# Nanobody against succinate dehydrogenase: a design review

The target is succinate dehydrogenase, the enzyme that oxidizes succinate to fumarate in respiration; the chain used here may be only one domain of it. The binder is a nanobody of 117 residues. Both chains are numbered sequentially from their first residue, not by an antibody scheme.

Target sequence: MRKILLLTLLLAACSTQSQDAIARGAARSTVTKIVVDRFPGAPVEPVLDCVIDNASATQIYALAADTIGGPTESSIQIVADVVQKPETITCLSTTGLAAVLSGAGA

Starting binder sequence: QVQLVESGGGLVQAGGSLRLSCAASGISVIFLITAWYRQDPGKQRALVARILFDGSTNYDDSVKGRFTISRDNAKNTVHLQMNSLKPEDTAVYYCNADLGDFGPPYWGQGTQVTVSS

Co-folded model of the target and the binder:
């Protein structure tokens, strides 16, 4: 009981980490809708990972705010901005190779 | 930095075949819409063939049944198989790719195809 309470308190005491994880999950939902619409037939998971991993905190919270009601033009522009970052392009290269080698990219 | 490098062009007799290759680097082709364009002297580049993320293809009417676009994800290449070549197929052929709506297009430097009668 005390160990479970300590673990719960540690998660609550890291509330900025919990809010960031919740925001990233919500942002991932918004990005999924955009990617499925604009990358039909592409492997969605690597694109989601690369976008979420290379978005700024401000961009993550803006994407998270659009989780309900479908993505806005603002959220579509955020995804486009993140995809064009050199870091994201590198991420797509690395993740794409891994997907092809595992057969998941087929 | 994403780069596209074409190869496989050259001189061929009418009725012959060529296979163009486009080697991509800096990104996996599984995230690209890729295409072949042609450019005649003094003209704008015109679409010849395109392959989408899901592997579906689109061809200019003048090449349907003669040209086949394909993608090799393992080799990170795109190909244009050009059969039953005609003198009017003579042009510079360019590999093109983009991230759909999310980025600028990428272009190769082009490869010359010359079909003699």
């Amino acid at each position: 009981m005390r160990k479970i309470l300590l673990l719960t308190l540690l998660l609550a005491a890291c509330s900025t980490q919990s809010q960031d994880a919740i925001a990233r999950g919500a942002a991932r939902s918004t990005v999924t809708k955009i990617v499925v619409d604009r990358f039909p037939g592409a492997p969605v998971e690597p694109v989601l990972d690369c976008v979420i991993d290379n978005a700024s905190a401000t961009q993550i919270y803006a994407l998270a705010a659009d989780t309900i009601g479908g993505p806005t033009e603002s959220s579509i522009q955020i995804v486009a901005d993140v995809v064009q970052k050199p870091e994201t392009i590198t991420c797509l290269s690395t993740t794409g190779l891994a997907a092809v080698l595992s057969g998941a990219g087929a | 930095q994403v780069q596209l490098v074409e190869s496989g062009g050259g001189l061929v007799q009418a009725g012959g075949s060529l296979r163009l290759s486009c080697a991509a680097s800096g990104i996996s082709v599984i995230f690209l819409i890729t295409a072949w364009y042609r450019q005649d002297p003094g003209k704008q580049r015109a679409l010849v063939a395109r392959i989408l993320f899901d592997g579906s293809t689109n061809y200019d009417d003048s090449v349907k049944g003669r040209f086949t676009i394909s993608r090799d994800n393992a080799k990170n290449t795109v190909h244009l198989q050009m059969n039953s070549l005609k003198p009017e197929d003579t042009a510079v052929y360019y590999c093109n790719a983009d991230l759909g709506d999310f980025g600028p297009p990428y272009w190769g430097q082009g490869t010359q195809v010359t079909v003699s009668s």

Structures and binding effects alike are best guesses from a structure prediction model; nothing here has been measured, and whether any of these designs really binds is unknown.

The starting pose covers a largely greasy patch of target helices and the loops beside them. From CDR1, the binder's Ile27 lies against the target's Ile89 and Leu92, while Phe31 reaches Pro46, Val47, Leu92 and Gly96. Phe53 in CDR2 covers the loop from Phe39 to Ala42. In CDR3, Phe102 sits among Ile34, Phe39, Val79, Ala80 and Val83, and its backbone hydrogen-bonds to Gln84. The main charged feature is the target's Arg38, which forms a salt bridge with the binder's Asp101.

Each round below changes the parent sequence, meaning the best design so far. A mutation is carried forward only if its round is predicted to improve on that parent.

## Round 1: Ile33 to Glu and Gly100 to Phe

When introduced into this binder, the mutations Ile33 to Glu (CDR1) and Gly100 to Phe (CDR3) are together predicted to improve binding to the target. Position 33 has no steady contact with the target before or after. Position 100 goes from touching nothing to resting on the target's Phe39, Ala42 and Val47. There is a cost nearby, as Phe102 gives up Ile34, Arg38 and its backbone hydrogen bond to Gln84. The likely benefit is the new aromatic surface against greasy residues, but the two changes arrive together and neither can be credited alone. Both are carried forward.

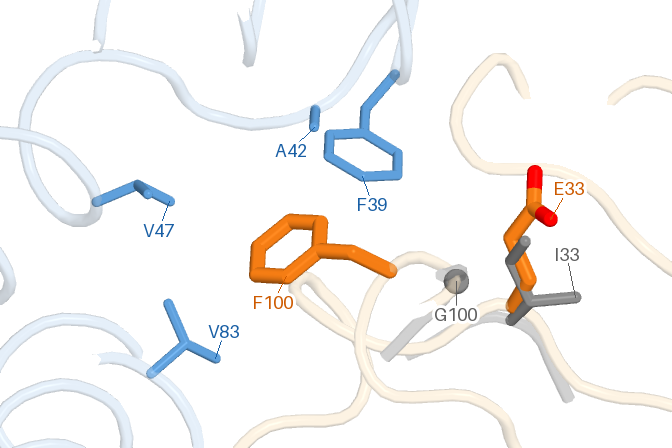
Ile33 to Glu and Gly100 to Phe, with the old side chains in gray, the new ones in orange and the target's Phe39, Ala42, Val47 and Val83 in blue. Here and below, any dashes link polar atoms that lie close in one sampled model; the text counts only contacts that most of the models share.

## Round 2: Phe31 to Ala

Carrying Phe31 to Ala in CDR1, the binder is predicted to bind far worse than the parent sequence. Phe31 lies across the target's Pro43, Pro46, Val47, Leu92 and Gly96. With alanine there, the model no longer settles on a pose it trusts. Alanine is also hydrophobic, so the probable problem is size: a single methyl group cannot cover what the ring covered. Phe31 stays.

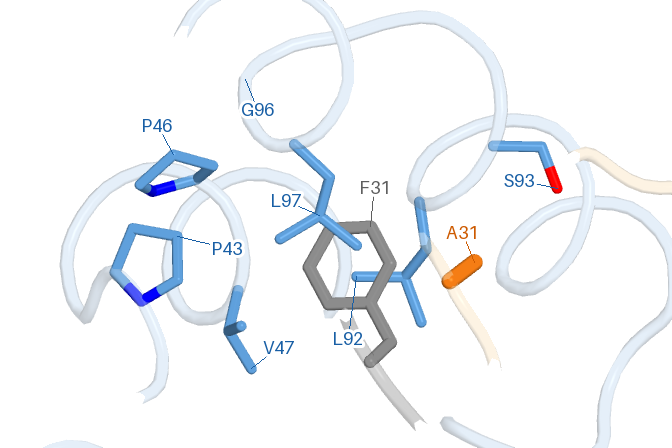
Phe31 to Ala, beside the target's Pro43, Pro46, Val47, Leu92, Ser93, Gly96 and Leu97.

## Round 3: Phe53 to Leu, Asp54 to Glu, Asp101 to Ser and Tyr106 to Phe

Phe53 to Leu and Asp54 to Glu in CDR2, with Asp101 to Ser and Tyr106 to Phe in CDR3, against this target: a probable impairment, of moderate size. Leu53 keeps the target's Phe39 but drops Gly41 and Ala42. Glu54 grazes Pro40 and Gly41 just as Asp54 did. Ser101 has no charge, so the salt bridge to Arg38 disappears, along with contact to Phe39. Phe106 loses a slight touch on Ile89. Gly103 gains a backbone hydrogen bond to Gln84, which evidently does not compensate in the prediction. Losing the salt bridge is a plausible cause, but four changes made together cannot be separated. None is kept.

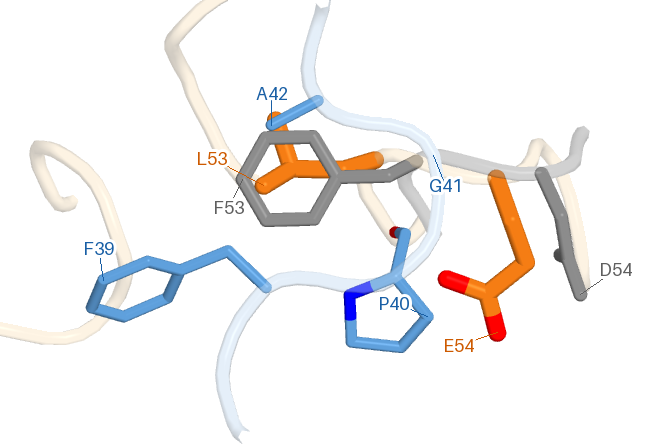
Phe53 to Leu and Asp54 to Glu, beside the target's Phe39, Pro40, Gly41 and Ala42.

## Round 4: Phe100 to Gly

When introduced into this binder, Phe100 to Gly in CDR3 is predicted to impair binding to the target severely. It removes the ring resting on the target's Phe39, Ala42 and Val47, and confidence in the pose goes with it. Because Glu33 is still present, this round isolates position 100: in this background, the design appears to depend on the phenylalanine. Glycine offers no side chain to fill the space. The parent sequence keeps Phe100.

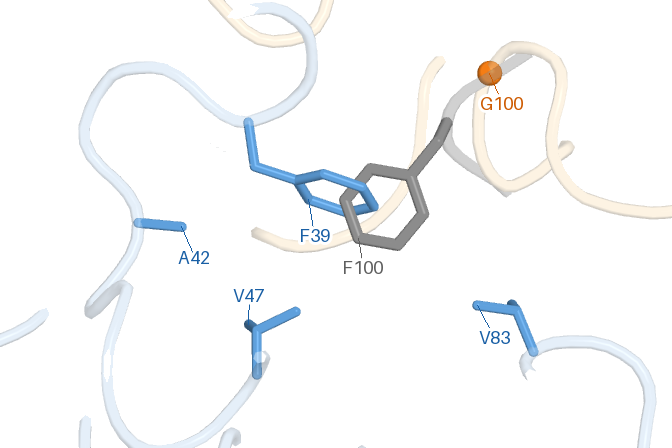
Phe100 to Gly, beside the target's Phe39, Ala42, Val47 and Val83.

## Round 5: Phe53 to Tyr

Carrying Phe53 to Tyr in CDR2, the binder is predicted to bind better than the parent sequence. The ring touches the same target residues as before, Phe39, Gly41 and Ala42, and the mutation adds only a hydroxyl group. The contacts do not explain the gain. What the round does show is that a polar group is tolerated at this edge of the site while the aromatic surface is preserved. Tyr53 is carried forward.

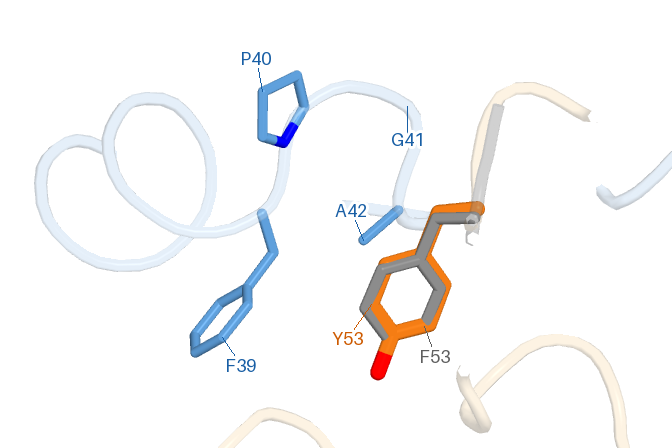
Phe53 to Tyr, beside the target's Phe39, Pro40, Gly41 and Ala42.

## Round 6: Asp54 to Trp, Leu99 to Asn, Asp101 to Glu and Phe102 to Val

Asp54 to Trp in CDR2, with Leu99 to Asn, Asp101 to Glu and Phe102 to Val in CDR3, against this target: a probable impairment, and a large one. In the parent sequence, Asp54 only skims Pro40 and Gly41, Leu99 sits against the target's Val83, Asp101 pairs with Arg38, and Phe102 fills a space lined by Phe39, Val79, Ala80 and Val83. The variant yields no dependable pose, so its new contacts cannot be read. Two of the changes put a polar or smaller side chain where a greasy one met greasy residues, which may be the trouble, but the blame cannot be divided. All four are dropped.

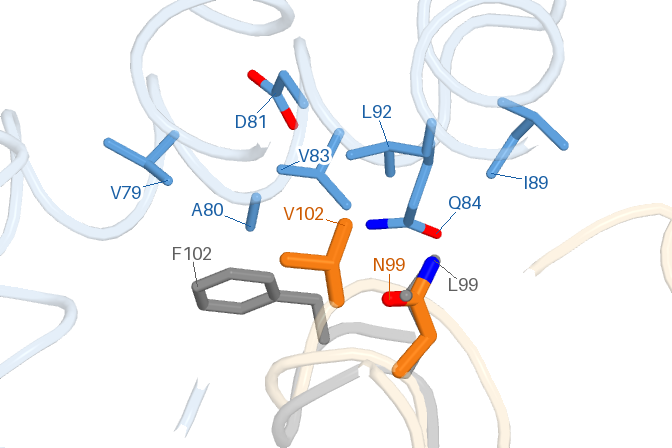
Phe102 to Val and Leu99 to Asn, laid onto the earlier design's pose beside the target's Val79, Ala80, Asp81, Val83, Gln84, Ile89 and Leu92.

## Round 7: Ile30 to Ser, Phe31 to Ile, Asp98 to Leu and Gly103 to Val

When introduced into this binder, Ile30 to Ser and Phe31 to Ile in CDR1, with Asp98 to Leu and Gly103 to Val in CDR3, are together predicted to improve binding to the target. The whole binder shifts on the surface. Ser30 leaves Pro43, Gly96, Val100 and Gly105 for the target's Ser102. Ile31 trades its old proline-lined surroundings for Phe39, Leu92, Ala98 and Leu101, and its backbone hydrogen-bonds to Arg38. Leu98, where the aspartate had no steady contact, also makes a backbone hydrogen bond to Arg38. Val103 now rests on Ala80 and Gln84, and Ser28 gains a backbone hydrogen bond to Ser93. The extra hydrophobic contact and hydrogen bonding probably help, though no single mutation can claim the gain. All four are carried forward, and later rounds start from this new pose.

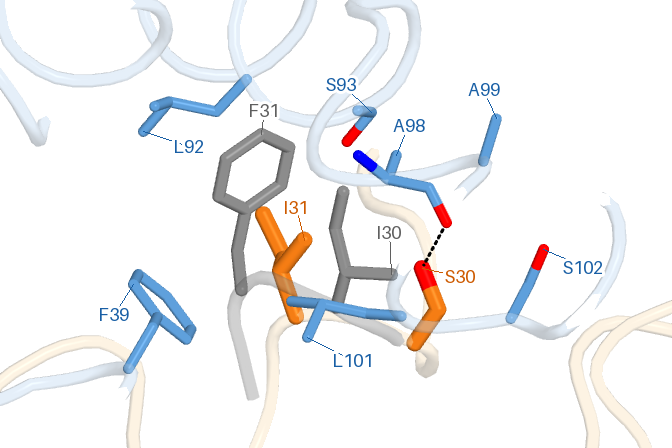
Phe31 to Ile and Ile30 to Ser, beside the target's Phe39, Leu92, Ser93, Ala98, Ala99, Leu101 and Ser102.

## Round 8: Leu98 to Gly and Val103 to Gly

Carrying Leu98 to Gly and Val103 to Gly, both in CDR3, the binder is predicted to bind far worse than the parent sequence. Leu98 contributes a backbone hydrogen bond to the target's Arg38, and Val103 covers Ala80 and Gln84. With both replaced, the model cannot place the binder reliably. Glycine removes side-chain bulk and makes a loop more flexible, so either site could be responsible. Leu98 and Val103 stay.

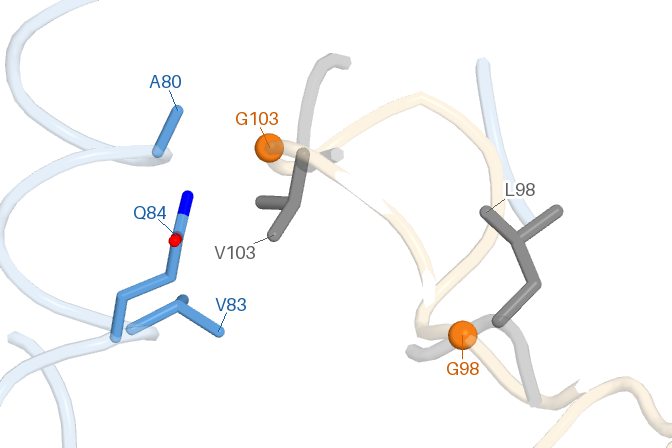
Val103 to Gly and Leu98 to Gly, beside the target's Ala80, Val83 and Gln84.

## Round 9: Ile31 to Phe and Phe100 to Gly

Ile31 to Phe in CDR1 with Phe100 to Gly in CDR3, against this target: a probable impairment, again large. In the shifted pose, Ile31 touches the target's Phe39, Leu92, Ala98 and Leu101, while Phe100 lies on Val35, Arg38 and Val83. The predicted placement becomes unreliable. Removing the ring at 100 was just as damaging by itself in the earlier pose, which makes it a likely contributor, but this pair does not isolate it. The parent sequence is unchanged.

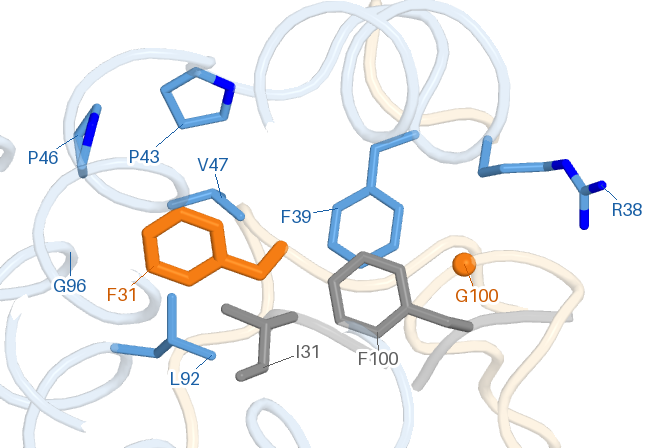
Ile31 to Phe and Phe100 to Gly, beside the target's Arg38, Phe39, Pro43, Pro46, Val47, Leu92 and Gly96.

## Round 10: Ile27 to Leu, Ser30 to Phe, Leu32 to Phe and Phe100 to Trp

When introduced into this binder, Ile27 to Leu, Ser30 to Phe and Leu32 to Phe in CDR1, with Phe100 to Trp in CDR3, are predicted to impair binding to the target severely. The parent residues meet the target's Ile89 (Ile27), Ser102 (Ser30) and Val35, Arg38 and Val83 (Phe100); Leu32 only brushes Arg38. No trustworthy pose survives. Three of the four changes add bulk, so crowding is a reasonable suspicion, not a demonstrated cause. None is kept.

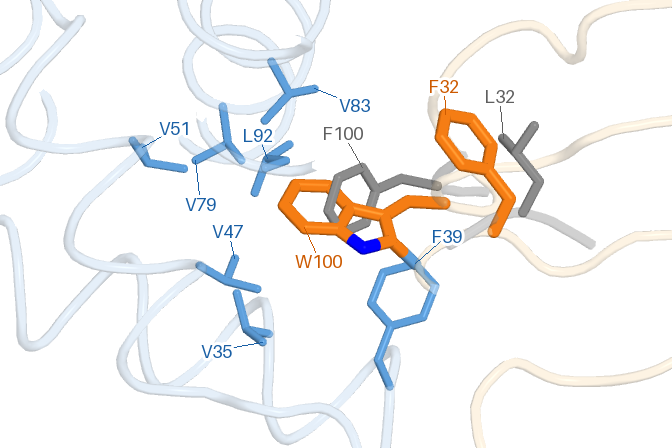
Phe100 to Trp and Leu32 to Phe, beside the target's Val35, Phe39, Val47, Val51, Val79, Val83 and Leu92.

## Round 11: Leu98 to Gln

Carrying Leu98 to Gln in CDR3, the binder is predicted to bind much like the parent sequence. The one listed contact, a backbone hydrogen bond to the target's Arg38, is the same with either residue. Since the side chain makes no listed contact, swapping a greasy one for a polar one probably matters little. With no predicted gain, Leu98 stays.

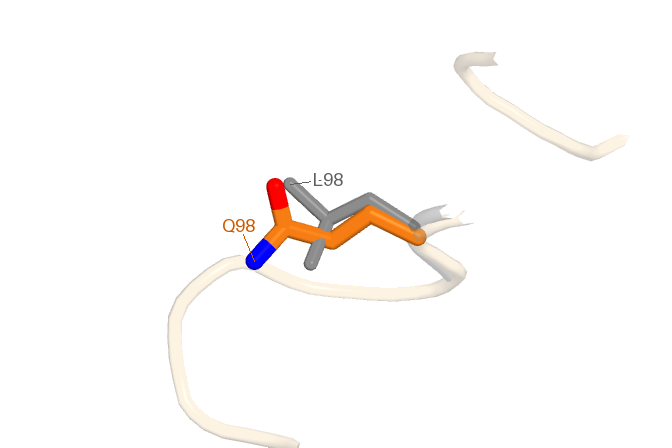
Leu98 to Gln, with no target residue close enough to be drawn.

## Round 12: Ser30 to Thr, Leu32 to Phe, Phe100 to Val and Phe102 to Tyr

Ser30 to Thr and Leu32 to Phe in CDR1, with Phe100 to Val and Phe102 to Tyr in CDR3, against this target: a probable impairment, and a severe one. Phe102 sits among the target's Ile34, Ile76, Val79 and Ala80, and Phe100 against Val35, Arg38 and Val83. The variant has no pose worth interpreting. Valine covers less than phenylalanine, and tyrosine brings a hydroxyl to an apolar pocket; either could hurt, but the set does not say which does. The parent sequence stands.

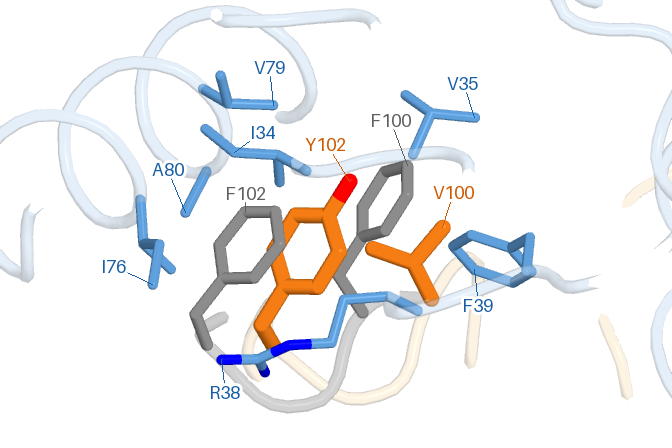
Phe102 to Tyr and Phe100 to Val, beside the target's Ile34, Val35, Arg38, Phe39, Ile76, Val79 and Ala80.

## Round 13: Ser28 to Leu and Phe102 to Ile

When introduced into this binder, Ser28 to Leu in CDR1 and Phe102 to Ile in CDR3 are together predicted to impair binding to the target severely. Here the contacts can still be read. Leu28 remains against the target's Ser93 but loses the backbone hydrogen bond to it. Ile102 keeps Ile76, Val79 and Ala80, gives up Ile34 and picks up Arg38. Leu99 and Val103 both gain Val83. The lost hydrogen bond and the smaller side chain at 102 may contribute, yet these modest changes do not fully explain so large a drop. Both mutations are dropped.

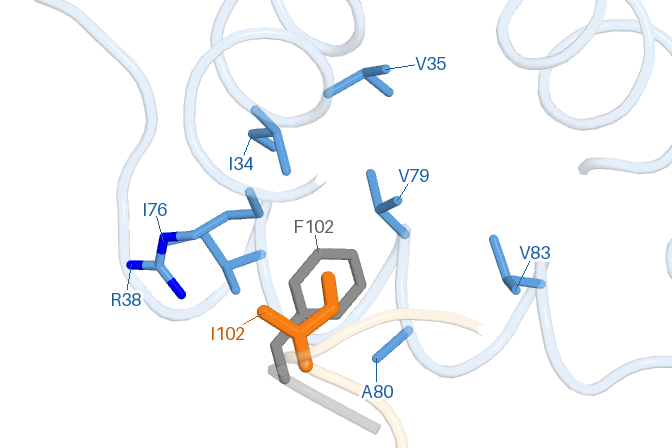
Phe102 to Ile, beside the target's Ile34, Val35, Arg38, Ile76, Val79, Ala80 and Val83.

## Round 14: Val103 to His

Carrying Val103 to His in CDR3, the binder is predicted to bind far worse than the parent sequence. Valine sits on the target's Ala80 and Gln84; with histidine, the model loses its confident placement. This is a single change, so the effect belongs to position 103. Histidine is larger and more polar than valine, which probably suits the contact with Ala80 poorly. Val103 stays.

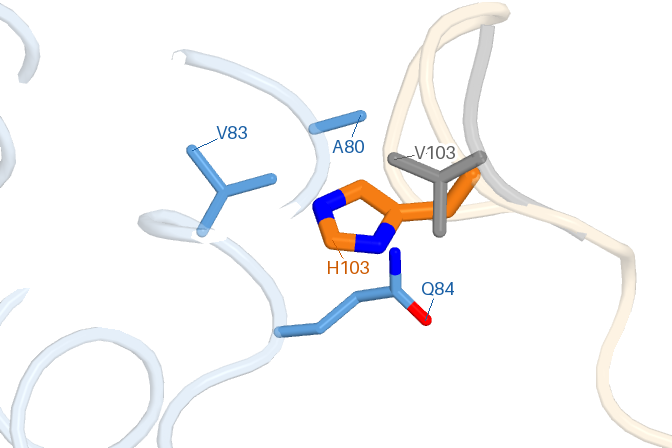
Val103 to His, laid onto the earlier design's pose beside the target's Ala80, Val83 and Gln84.

## Round 15: Leu99 to Ala

Leu99 to Ala in CDR3, against this target: a probable impairment, large for so small a mutation. The parent's listed contact is a backbone hydrogen bond to the target's Arg38, which alanine could in principle also make. Even so, the predicted pose falls apart. The contacts alone do not explain this; losing hydrophobic bulk may unsettle the loop. Leu99 stays.

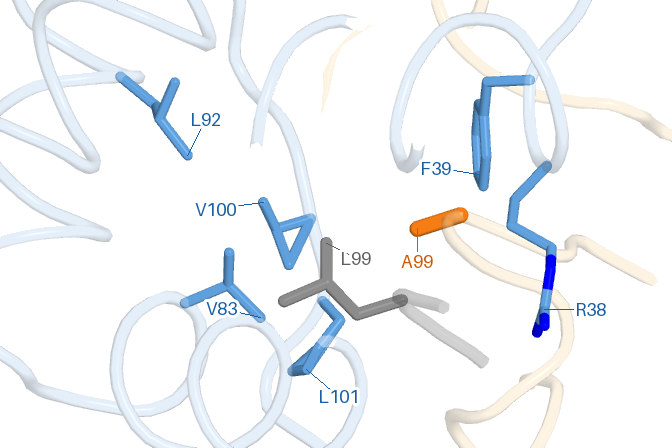
Leu99 to Ala, beside the target's Arg38, Phe39, Val83, Leu92, Val100 and Leu101.

## Round 16: Ser30 to Ile, Ile31 to Phe, Tyr53 to Phe and Leu98 to Asp

When introduced into this binder, Ser30 to Ile and Ile31 to Phe in CDR1, Tyr53 to Phe in CDR2 and Leu98 to Asp in CDR3 are predicted to impair binding to the target severely. All four restore starting residues, and the pose shifts back toward the earlier one. Phe31 returns to Pro43, Pro46, Val47, Leu92 and Gly96. Phe53 has no hydroxyl, so the side-chain hydrogen bond that Tyr53 makes to the backbone of Pro40 is gone. Asp98 has no steady contact, and Ser28 loses its backbone bond to Ser93. The lost hydrogen bonds probably matter, but the share of each mutation is unknown. None is kept.

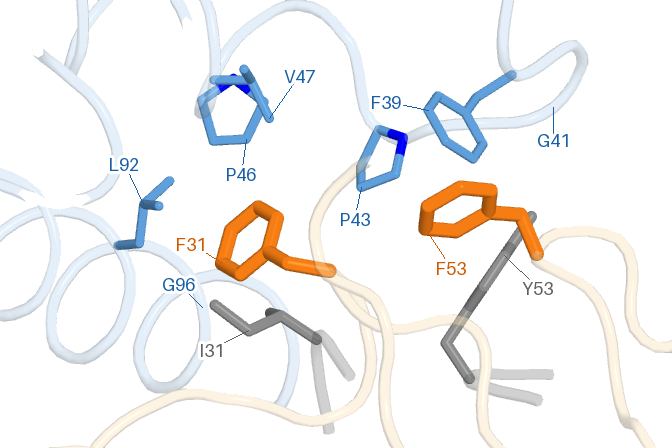
Ile31 to Phe and Tyr53 to Phe, beside the target's Phe39, Gly41, Pro43, Pro46, Val47, Leu92 and Gly96.

## Round 17: Phe100 to Ile

Carrying Phe100 to Ile in CDR3, the binder is predicted to bind worse than the parent sequence, though the drop is not among the largest. Ile100 still rests on the target's Val35 and Arg38 but no longer reaches Val83. Leu99 picks up Val83, and Ile31 gains Leu97. Isoleucine is hydrophobic but smaller than phenylalanine and not aromatic, so it probably fills this space incompletely. Phe100 stays.

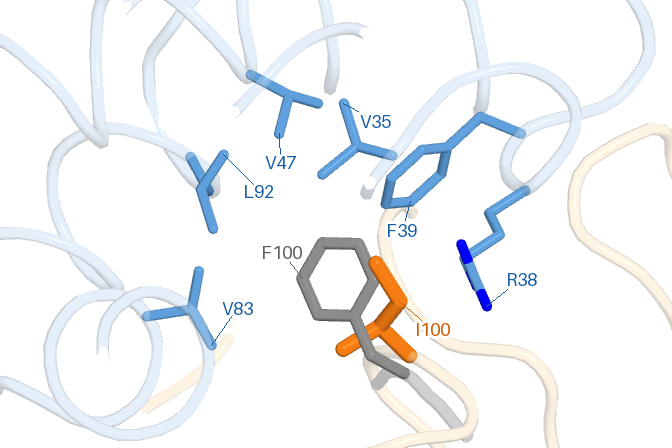
Phe100 to Ile, beside the target's Val35, Arg38, Phe39, Val47, Val83 and Leu92.

## The overall best design

The best design is the parent sequence as it has stood since round 7. It carries Ile30 to Ser, Phe31 to Ile, Ile33 to Glu, Phe53 to Tyr, Asp98 to Leu, Gly100 to Phe and Gly103 to Val. It is predicted to bind far better than the starting design, in a pose the model holds with confidence.

Final binder sequence: QVQLVESGGGLVQAGGSLRLSCAASGISVSILETAWYRQDPGKQRALVARILYDGSTNYDDSVKGRFTISRDNAKNTVHLQMNSLKPEDTAVYYCNALLFDFVPPYWGQGTQVTVSS

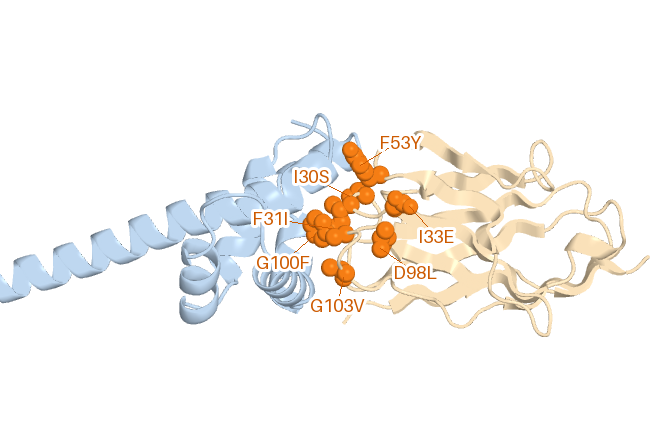
The whole final complex, with the target in pale blue, the binder in pale orange and the side chains that differ from the start as orange spheres.

## What this target wants from a binder

The predictions favor a greasy CDR3 set into the target's helices, with hydrogen bonds around Arg38. Position 100 is the best tested: phenylalanine is favored, while glycine and isoleucine each do worse alone, and tryptophan and valine appear only in sets that fail. Phe102 suits the pocket of Ile34, Ile76, Val79 and Ala80; valine, tyrosine and isoleucine all accompany predicted losses, though never alone. Position 99 needs more than alanine, and position 103 favors valine over histidine. At 98 the backbone bond to Arg38 seems to count more than the side chain, since leucine and glutamine are predicted to perform alike.

In CDR1, position 31 wants a substantial hydrophobic side chain: alanine fails in the early pose, and isoleucine belongs to the best design. Ser28 and Ser30 sit by the target's Ser93 and Ser102, and the larger replacements tried there occur only in failing sets. In CDR2, tyrosine at 53 is favored over phenylalanine, and in the final pose it bonds to the backbone of Pro40.

The things to avoid are cutting away bulk at 31, 99 or 100 and placing histidine at 103. Extra aromatic bulk at 30 or 32 is suspect but unproven. Asp101 pairs with Arg38 in the early poses but is not among the final contacts, so its present value is open, as is the separate effect of Glu33. Both would be worth testing singly.